Nanobody mutations against a bacterial DUF1653 protein

The target is a bacterial DUF1653 domain-containing protein.

Target sequence: MNCKRTIMQGQKYRHFKGKEYLVLYIAKHSETLEDLVVYQALYGERGIWVRPLEMFIEQVELEGRLVNRFEEL

Starting nanobody, numbered sequentially along the chain: QVQLVESGGGLVQAGASLRLSCAASGSIDIDDIYAVGWYRQAPGKQRELVAAIGSYRGRINYADSVKGRFTISRDRAKNMVYLQMNSLKPEDTAVYYCNFKFEYPGSASESWGQGTQVTVSS

Computed backbone of the complex, before any changes:
Amino acid sequence: MNCKRTIMQGQKYRHFKGKEYLVLYIAKHSETLEDLVVYQALYGERGIWVRPLEMFIEQVELEGRLVNRFEEL
Amino acid sequence: QVQLVESGGGLVQAGASLRLSCAASGSIDIDDIYAVGWYRQAPGKQRELVAAIGSYRGRINYADSVKGRFTISRDRAKNMVYLQMNSLKPEDTAVYYCNFKFEYPGSASESWGQGTQVTVSS
């Protein structure tokens, strides 16, 4: 794979379950040095979540097809 | 934790039918499940998808090798997943595994059963 998705602070994304999120920060894990995406739900109590960047940008198998976990809005 | 128990496997002749069942138990929030399915692994081969149902739109996908012969179904109220296998062939011989996939706001996980053996003699 020779294409990397760029995740931008301040940009909105739609999770494959249909909910929307705002990326607040890109951070580094202090021990592993992996990039982490810090993002906020745009629904409910607007909780703040974190995932490794690789997991944020990966594709998941949904109904037999590969889709992006988070899609740029 | 979620536990999956498969049943319904066995030894059958080519052309026969079997119905596999998968019972899910434990702490299950149905809203966290985004896909359920059946996978199989034959000796010396990698585990491969057989059939899957998406939880949100209910779209069903089958491996090409089983289309028209196998039917996946789900009973959401009972947390059961089924695989009706018709017109079985020797190449369907494998251990069949049930799989539930979960998506949470900040994480993902999946559960696998221990498998049920299906053996199809020619």

The structures and binding effects described here, however plausible, are computed predictions and have not been measured.

Problem: If Tyr34→Arg, Arg57→Ala and Gly106→Tyr are made, one in each CDR of the binder, would you expect stronger or weaker binding?

Solution: Weaker, by prediction. In the starting design, binder Tyr34 rests against target Phe16 and Leu62, binder Arg57 has a backbone hydrogen bond with target Glu63, and binder Gly106 grazes the target around Trp49. The mutant has no reliable modelled placement, and no single mutation can be blamed.

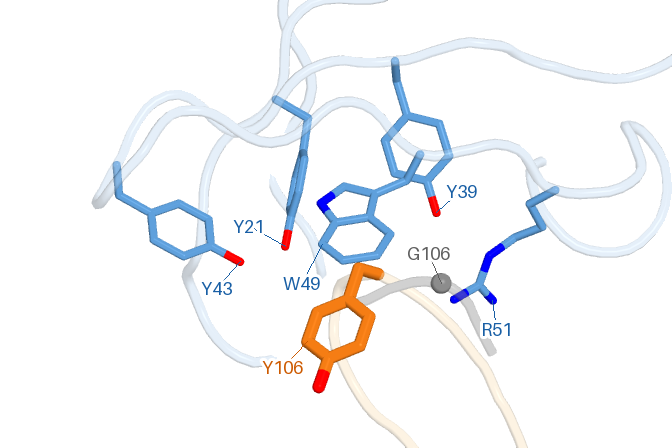
Gly106→Tyr near target Tyr39, Trp49 and Arg51, with the old residue gray, the new one orange and target residues blue. Throughout, dashed lines are the polar contacts of just the one model drawn; a bond that most other predictions lack is treated as absent in the text.

Problem: Could Ser55→Phe in CDR2, with Glu103→Gly and Ser107→Ala in CDR3, cost the binder some grip?

Solution: Yes, the predicted grip loosens. Binder Glu103 forms salt bridges with target Arg51 and Arg69, hydrogen-bonds to His15 and lies against Phe16 and Lys17. Binder Ser55 only brushes target Glu63, while binder Ser107 has a backbone hydrogen bond with target Arg51. The mutant cannot be placed confidently; losing the carboxylate is a likely cause, though it is not isolated.

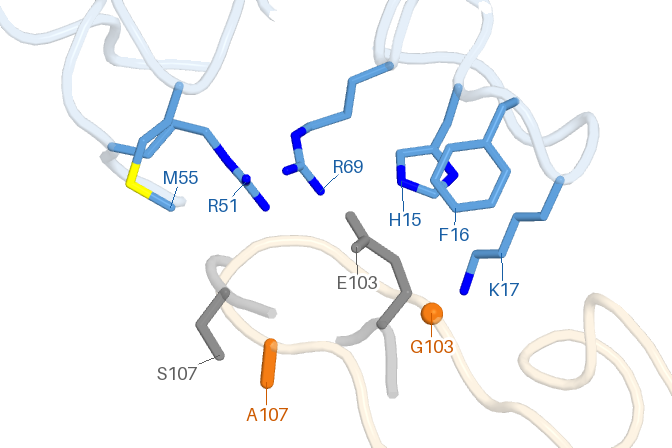
Glu103→Gly and Ser107→Ala, with target His15, Arg51, Met55 and Arg69.

Problem: Say we engineer Tyr56→Ser, Arg59→Ile and Glu103→Gly into the binder. Gain, loss, or no real change in predicted binding?

Solution: A predicted loss. The mutations remove the CDR2 ring lying against target Lys17, replace the arginine beside target Glu63, and again delete the salt-bridging glutamate. No dependable complex emerges to show which matters most.

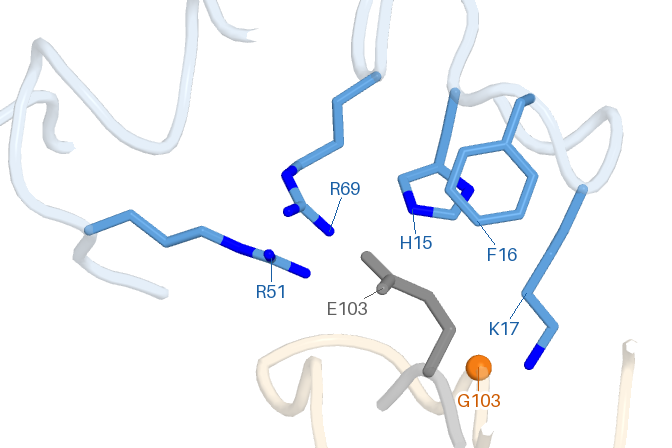
Glu103→Gly laid onto the earlier design's pose, near target His15, Arg51 and Arg69.

Problem: With Ser107→Asp alone, does the modelled binder become less sticky toward the target?

Solution: Yes, it is predicted to be less sticky. The serine has a backbone hydrogen bond with target Arg51, so an acid might seem a natural fit, yet the mutant's position becomes uncertain. Perhaps aspartate cannot reach a geometry that repays the cost of shedding its bound water.

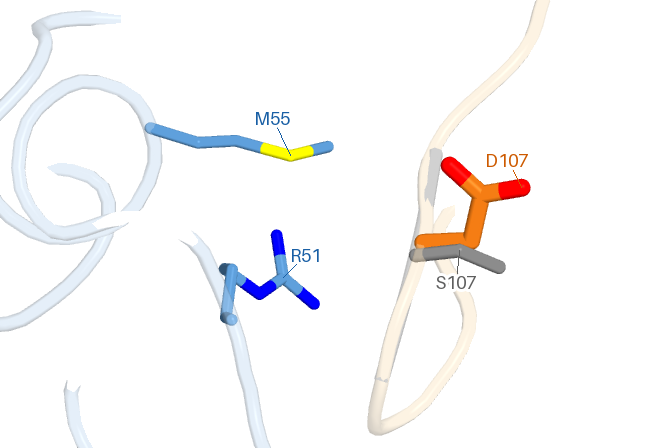
Ser107→Asp beside target Arg51 and Met55.

Problem: If Pro105→Phe is made in CDR3, would you predict a stronger or weaker binder?

Solution: Weaker, in the model. The proline sits against target Trp49 and has backbone hydrogen bonds with target Tyr39 and Arg51. With phenylalanine, no convincing bound arrangement appears. Proline's compact ring restricts the backbone, which probably holds the loop in shape for those bonds.

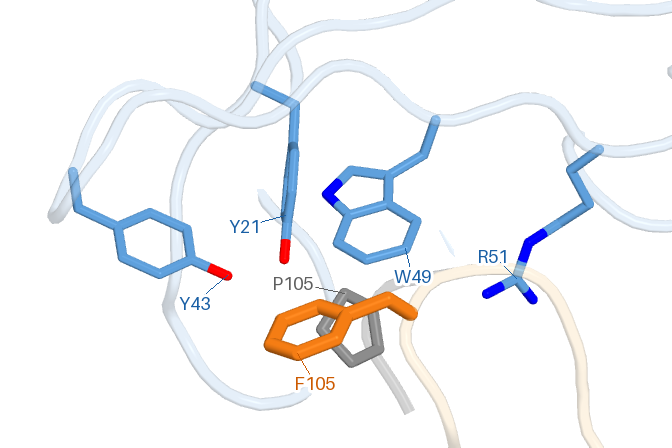
Pro105→Phe among target Tyr21, Tyr43, Trp49 and Arg51.

Problem: Could Arg59→Ile by itself, in CDR2, cost the binder some of its hold?

Solution: No, the predicted hold tightens, and this mutant becomes the current lead. Isoleucine keeps the arginine's packing and backbone hydrogen bond with target Glu63 but puts no positive charge beside target Arg65. Relief of that repulsion may explain the gain, along with a new hydrogen bond from binder Asn61 to the backbone of target Glu63.

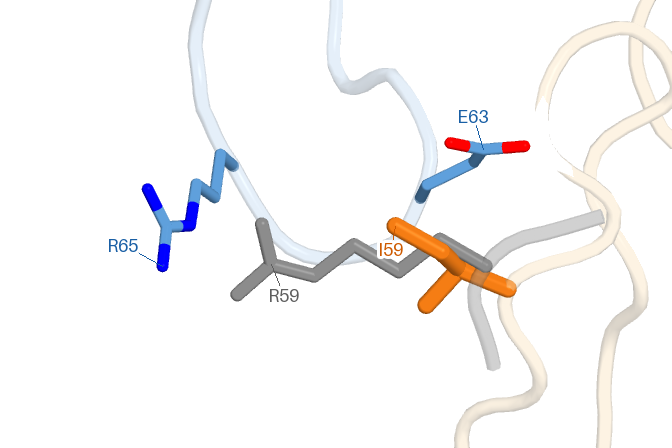
Arg59→Ile beside target Glu63 and Arg65.

Problem: Say we put Tyr56→Ile, Arg57→Glu and Ile59→Arg into the current lead's CDR2. Gain, loss, or no real change?

Solution: A gain in predicted binding, and all three are carried forward. Binder Ile56 keeps the tyrosine's contact with target Lys17, adding packing against Leu62 and a backbone hydrogen bond with Glu63. Binder Glu57 retains its backbone bond with target Glu63, despite their like charges, and gains a salt bridge to target Arg65. That bridge may offset the restored repulsion between binder Arg59 and the same arginine, although the contributions cannot be separated.

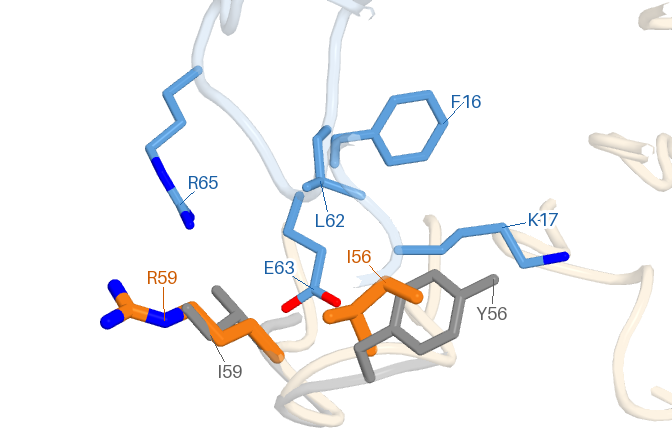
Tyr56→Ile and Ile59→Arg, with target Lys17, Leu62, Glu63 and Arg65.

Problem: With Asp31→Tyr in CDR1, Gly54→Asp in CDR2 and Pro105→Val in CDR3, does the binder become less sticky?

Solution: Yes, far less sticky by prediction. In the current lead, Asp31 has a backbone hydrogen bond with target Lys17, and Gly54 skims target Glu63. The mutant lacks a trustworthy placement. Losing the proline against target Trp49 and bringing an acid near Glu63 could both contribute.

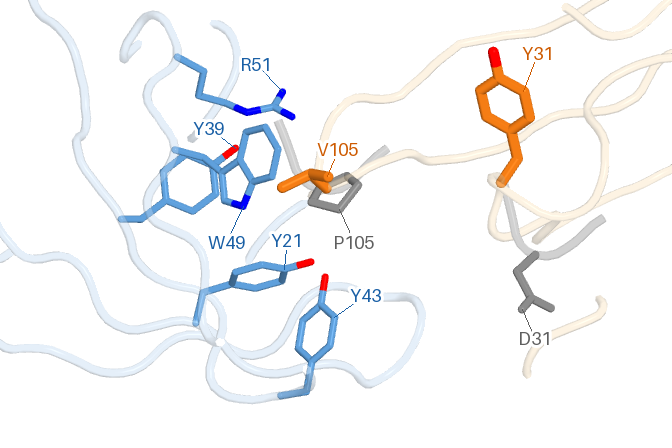
Pro105→Val and Asp31→Tyr, with target Tyr39, Trp49 and Arg51.

Problem: If Ile30→Asp is made in CDR1, with Ser107→Gly and Ala108→Arg in CDR3, would you expect a stronger or weaker binder?

Solution: Stronger, as computed, making this the current lead. Binder Ala108 hardly reaches the target, whereas Arg108 lies along target Met55 and forms a salt bridge with Glu58, though it also nears the target's positive Arg69. Binder Gly107 gives up the serine's backbone bond with target Arg51, and position 30 makes no lasting contact either way. The long, charged arginine is the likeliest contributor, but it is not tested alone.

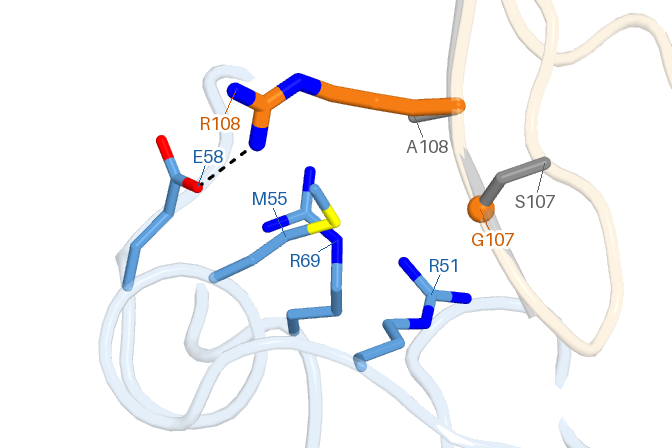
Ala108→Arg and Ser107→Gly, with target Arg51, Met55, Glu58 and Arg69.

Problem: Could Ile28→Phe and Ile33→Val in CDR1, with Phe102→Leu in CDR3, cost the binder some grip?

Solution: No, the predicted grip stays about the same, and the current lead is kept. None of these positions steadily touches the target, before or after. Elsewhere, binder Asp32 gains a salt bridge to target Lys17 while binder Asn61 loses its bond to target Glu63, changes that may cancel.

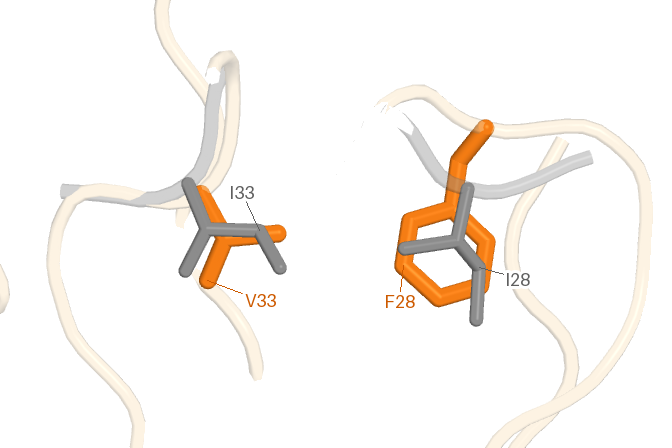
Ile28→Phe and Ile33→Val, with no target residue close enough to draw.

Problem: Say we introduce Gly58→Asp in CDR2, with Pro105→Ile and Gly106→Asp in CDR3. Gain, loss, or no real change?

Solution: A loss in modelled binding. Binder Ile105 keeps the proline's contacts and adds target Tyr21, and binder Asp106 now leans on target Trp49. However, binder positions 56, 57 and 58 all lose their backbone hydrogen bonds with target Glu63. Glycine may permit a CDR2 turn that aspartate disfavors, especially beside an acid, and new packing elsewhere apparently does not compensate.

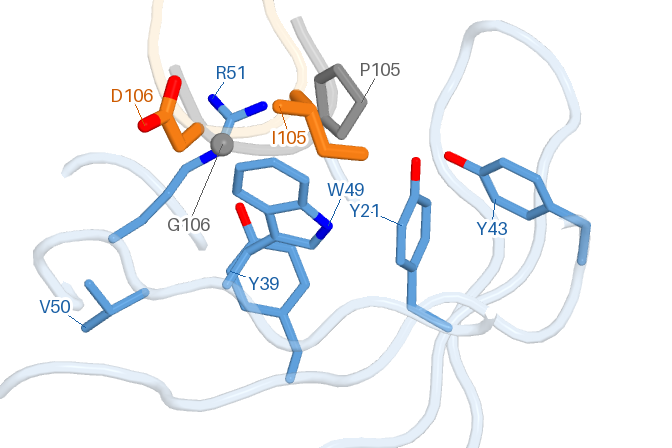
Pro105→Ile and Gly106→Asp among target Tyr21, Tyr39, Trp49 and Arg51.

Problem: With Ile28→Phe and Asp31→Ser in CDR1, plus Glu110→Gln in CDR3, does the binder become less sticky?

Solution: No, it is predicted to be about equally sticky, and the mutations are not kept. Binder Ser31 preserves the backbone hydrogen bond with target Lys17, while positions 28 and 110 have no persistent target contact in either design.

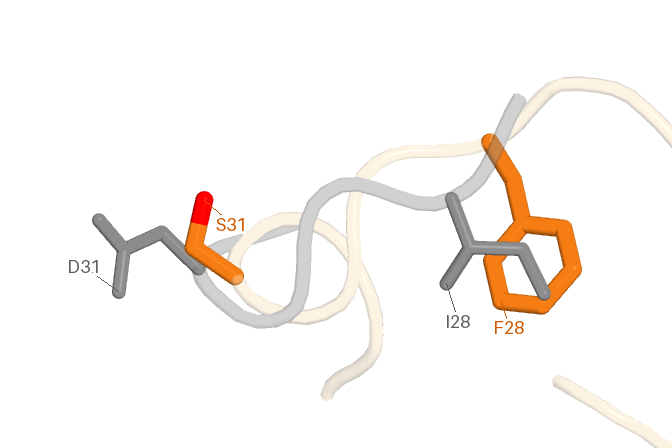
Asp31→Ser and Ile28→Phe, with no target residue within drawing range.

Problem: If Asp31→Gln, Arg59→Gln and Gly106→Tyr are made, would you predict a stronger or weaker binder?

Solution: Much weaker, according to the prediction. The glutamines keep the backbone bonds with target Lys17 and Glu63, and the repulsion between binder position 59 and target Arg65 disappears. Binder Tyr106 settles against target Trp49, and binder Ile56 reaches target Phe16. These contacts do not explain the drop. Every mutant replacing Gly106 fares worse, hinting that the loop needs glycine's flexibility, but each carries other mutations too.

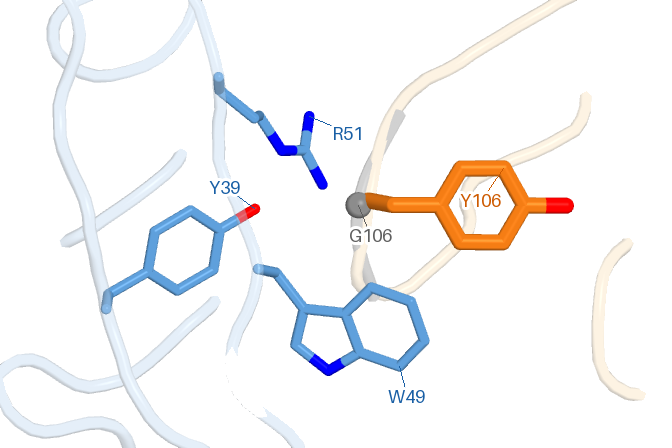
Gly106→Tyr beside target Tyr39, Trp49 and Arg51.

Problem: Could Glu110→Gln on its own loosen the binder's hold?

Solution: No, the computed hold is much as before, and the current lead stands. Neither residue engages the target steadily from this CDR3 position, so its charge seems to matter little.

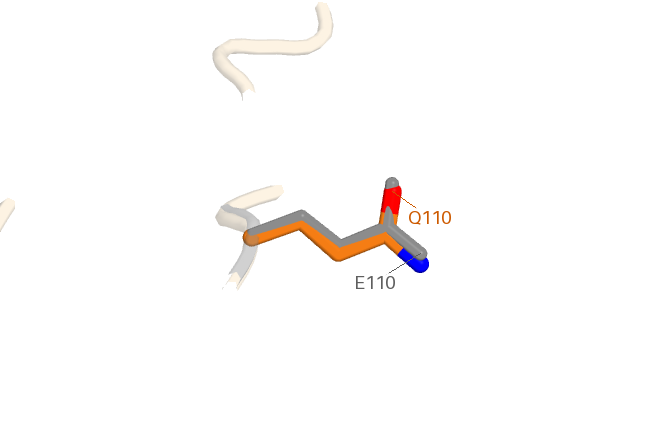
Glu110→Gln, with no target residue near enough to show.

Problem: Say we build Ile56→Val, Glu103→Tyr and Tyr104→Phe into the binder. Gain, loss, or no real change?

Solution: A large predicted loss. Valine shortens the side chain lying against target Lys17 and Leu62, and tyrosine cannot replace the glutamate's salt bridges to target Arg51 and Arg69. Binder Tyr104 has a backbone bond with target Arg51, whose fate is unclear because the mutant has no well-defined placement. The lost charge is the main suspect, consistent with both Glu103→Gly mutants.

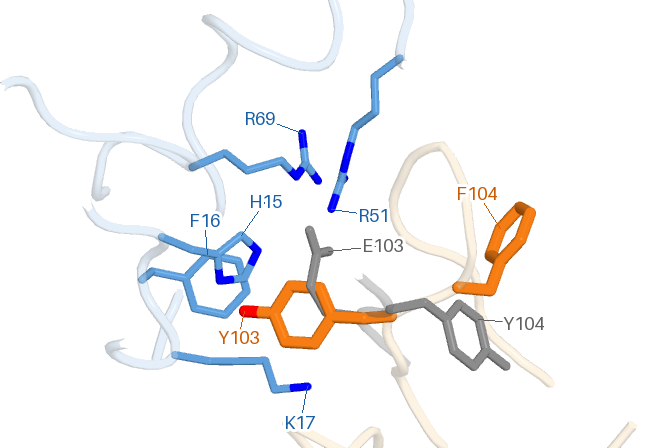
Glu103→Tyr and Tyr104→Phe laid onto the earlier design's pose, near target His15, Arg51 and Arg69.

Problem: With Asp32→Glu and Tyr34→Phe in CDR1, plus Pro105→Met, does the binder become less sticky?

Solution: Yes, its predicted stickiness falls sharply. In the current lead, Asp32 just grazes target Lys17, and Tyr34 rests on target Phe16 and Val60. The mutant's contacts cannot be modelled reliably. Both CDR1 mutations are conservative, so suspicion falls on exchanging rigid proline for flexible methionine beside target Trp49.

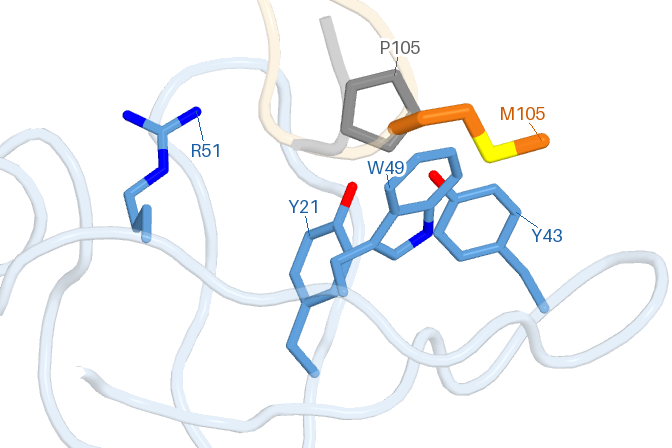
Pro105→Met among target Tyr21, Tyr43, Trp49 and Arg51.

Problem: If Asp31→Ser alone is made, would you expect a stronger or weaker binder?

Solution: Neither; predicted binding is comparable, and the mutation is not retained. The hydrogen bond with target Lys17 involves the backbone and survives, suggesting that the aspartate's charge is dispensable.

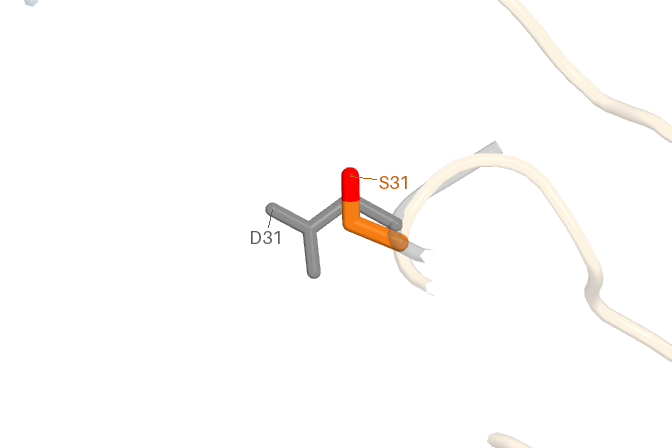
Asp31→Ser, with no target residue close enough to appear.

The best design overall carries Ile30→Asp, Tyr56→Ile, Arg57→Glu, Ser107→Gly and Ala108→Arg, with position 59 back at arginine. It is predicted to be far better than the start, and its modelled interface is moderately confident.

Final sequence: QVQLVESGGGLVQAGASLRLSCAASGSIDDDDIYAVGWYRQAPGKQRELVAAIGSIEGRINYADSVKGRFTISRDRAKNMVYLQMNSLKPEDTAVYYCNFKFEYPGGRSESWGQGTQVTVSS

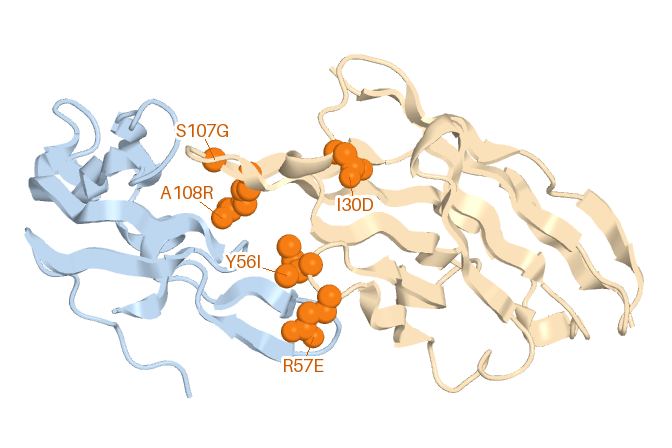
The whole final complex, with the target pale blue, the binder pale orange and side chains that differ from the start as orange spheres.

For this target, the predictions favor a CDR3 with glutamate at 103 to meet target His15, Arg51 and Arg69, proline at 105 against target Trp49, and probably glycine at 106. A long, positive side chain at 108 appears to suit target Met55 and Glu58. In CDR1, Tyr34 supplies an aromatic ring against target Phe16.

In CDR2, they favor preserving the backbone hydrogen bonds with target Glu63, apparently helped by Gly58. Isoleucine at 56 against target Leu62 and glutamate at 57 facing target Arg65 do well together. At 59, isoleucine improves on arginine while position 57 is arginine, but it is untested alongside Glu57.

The predictions argue against aspartate at binder position 107 and against replacing Pro105. On evidence from combined mutations only, they also discourage replacing Glu103, Gly106 or Gly58, even where a larger side chain adds contact.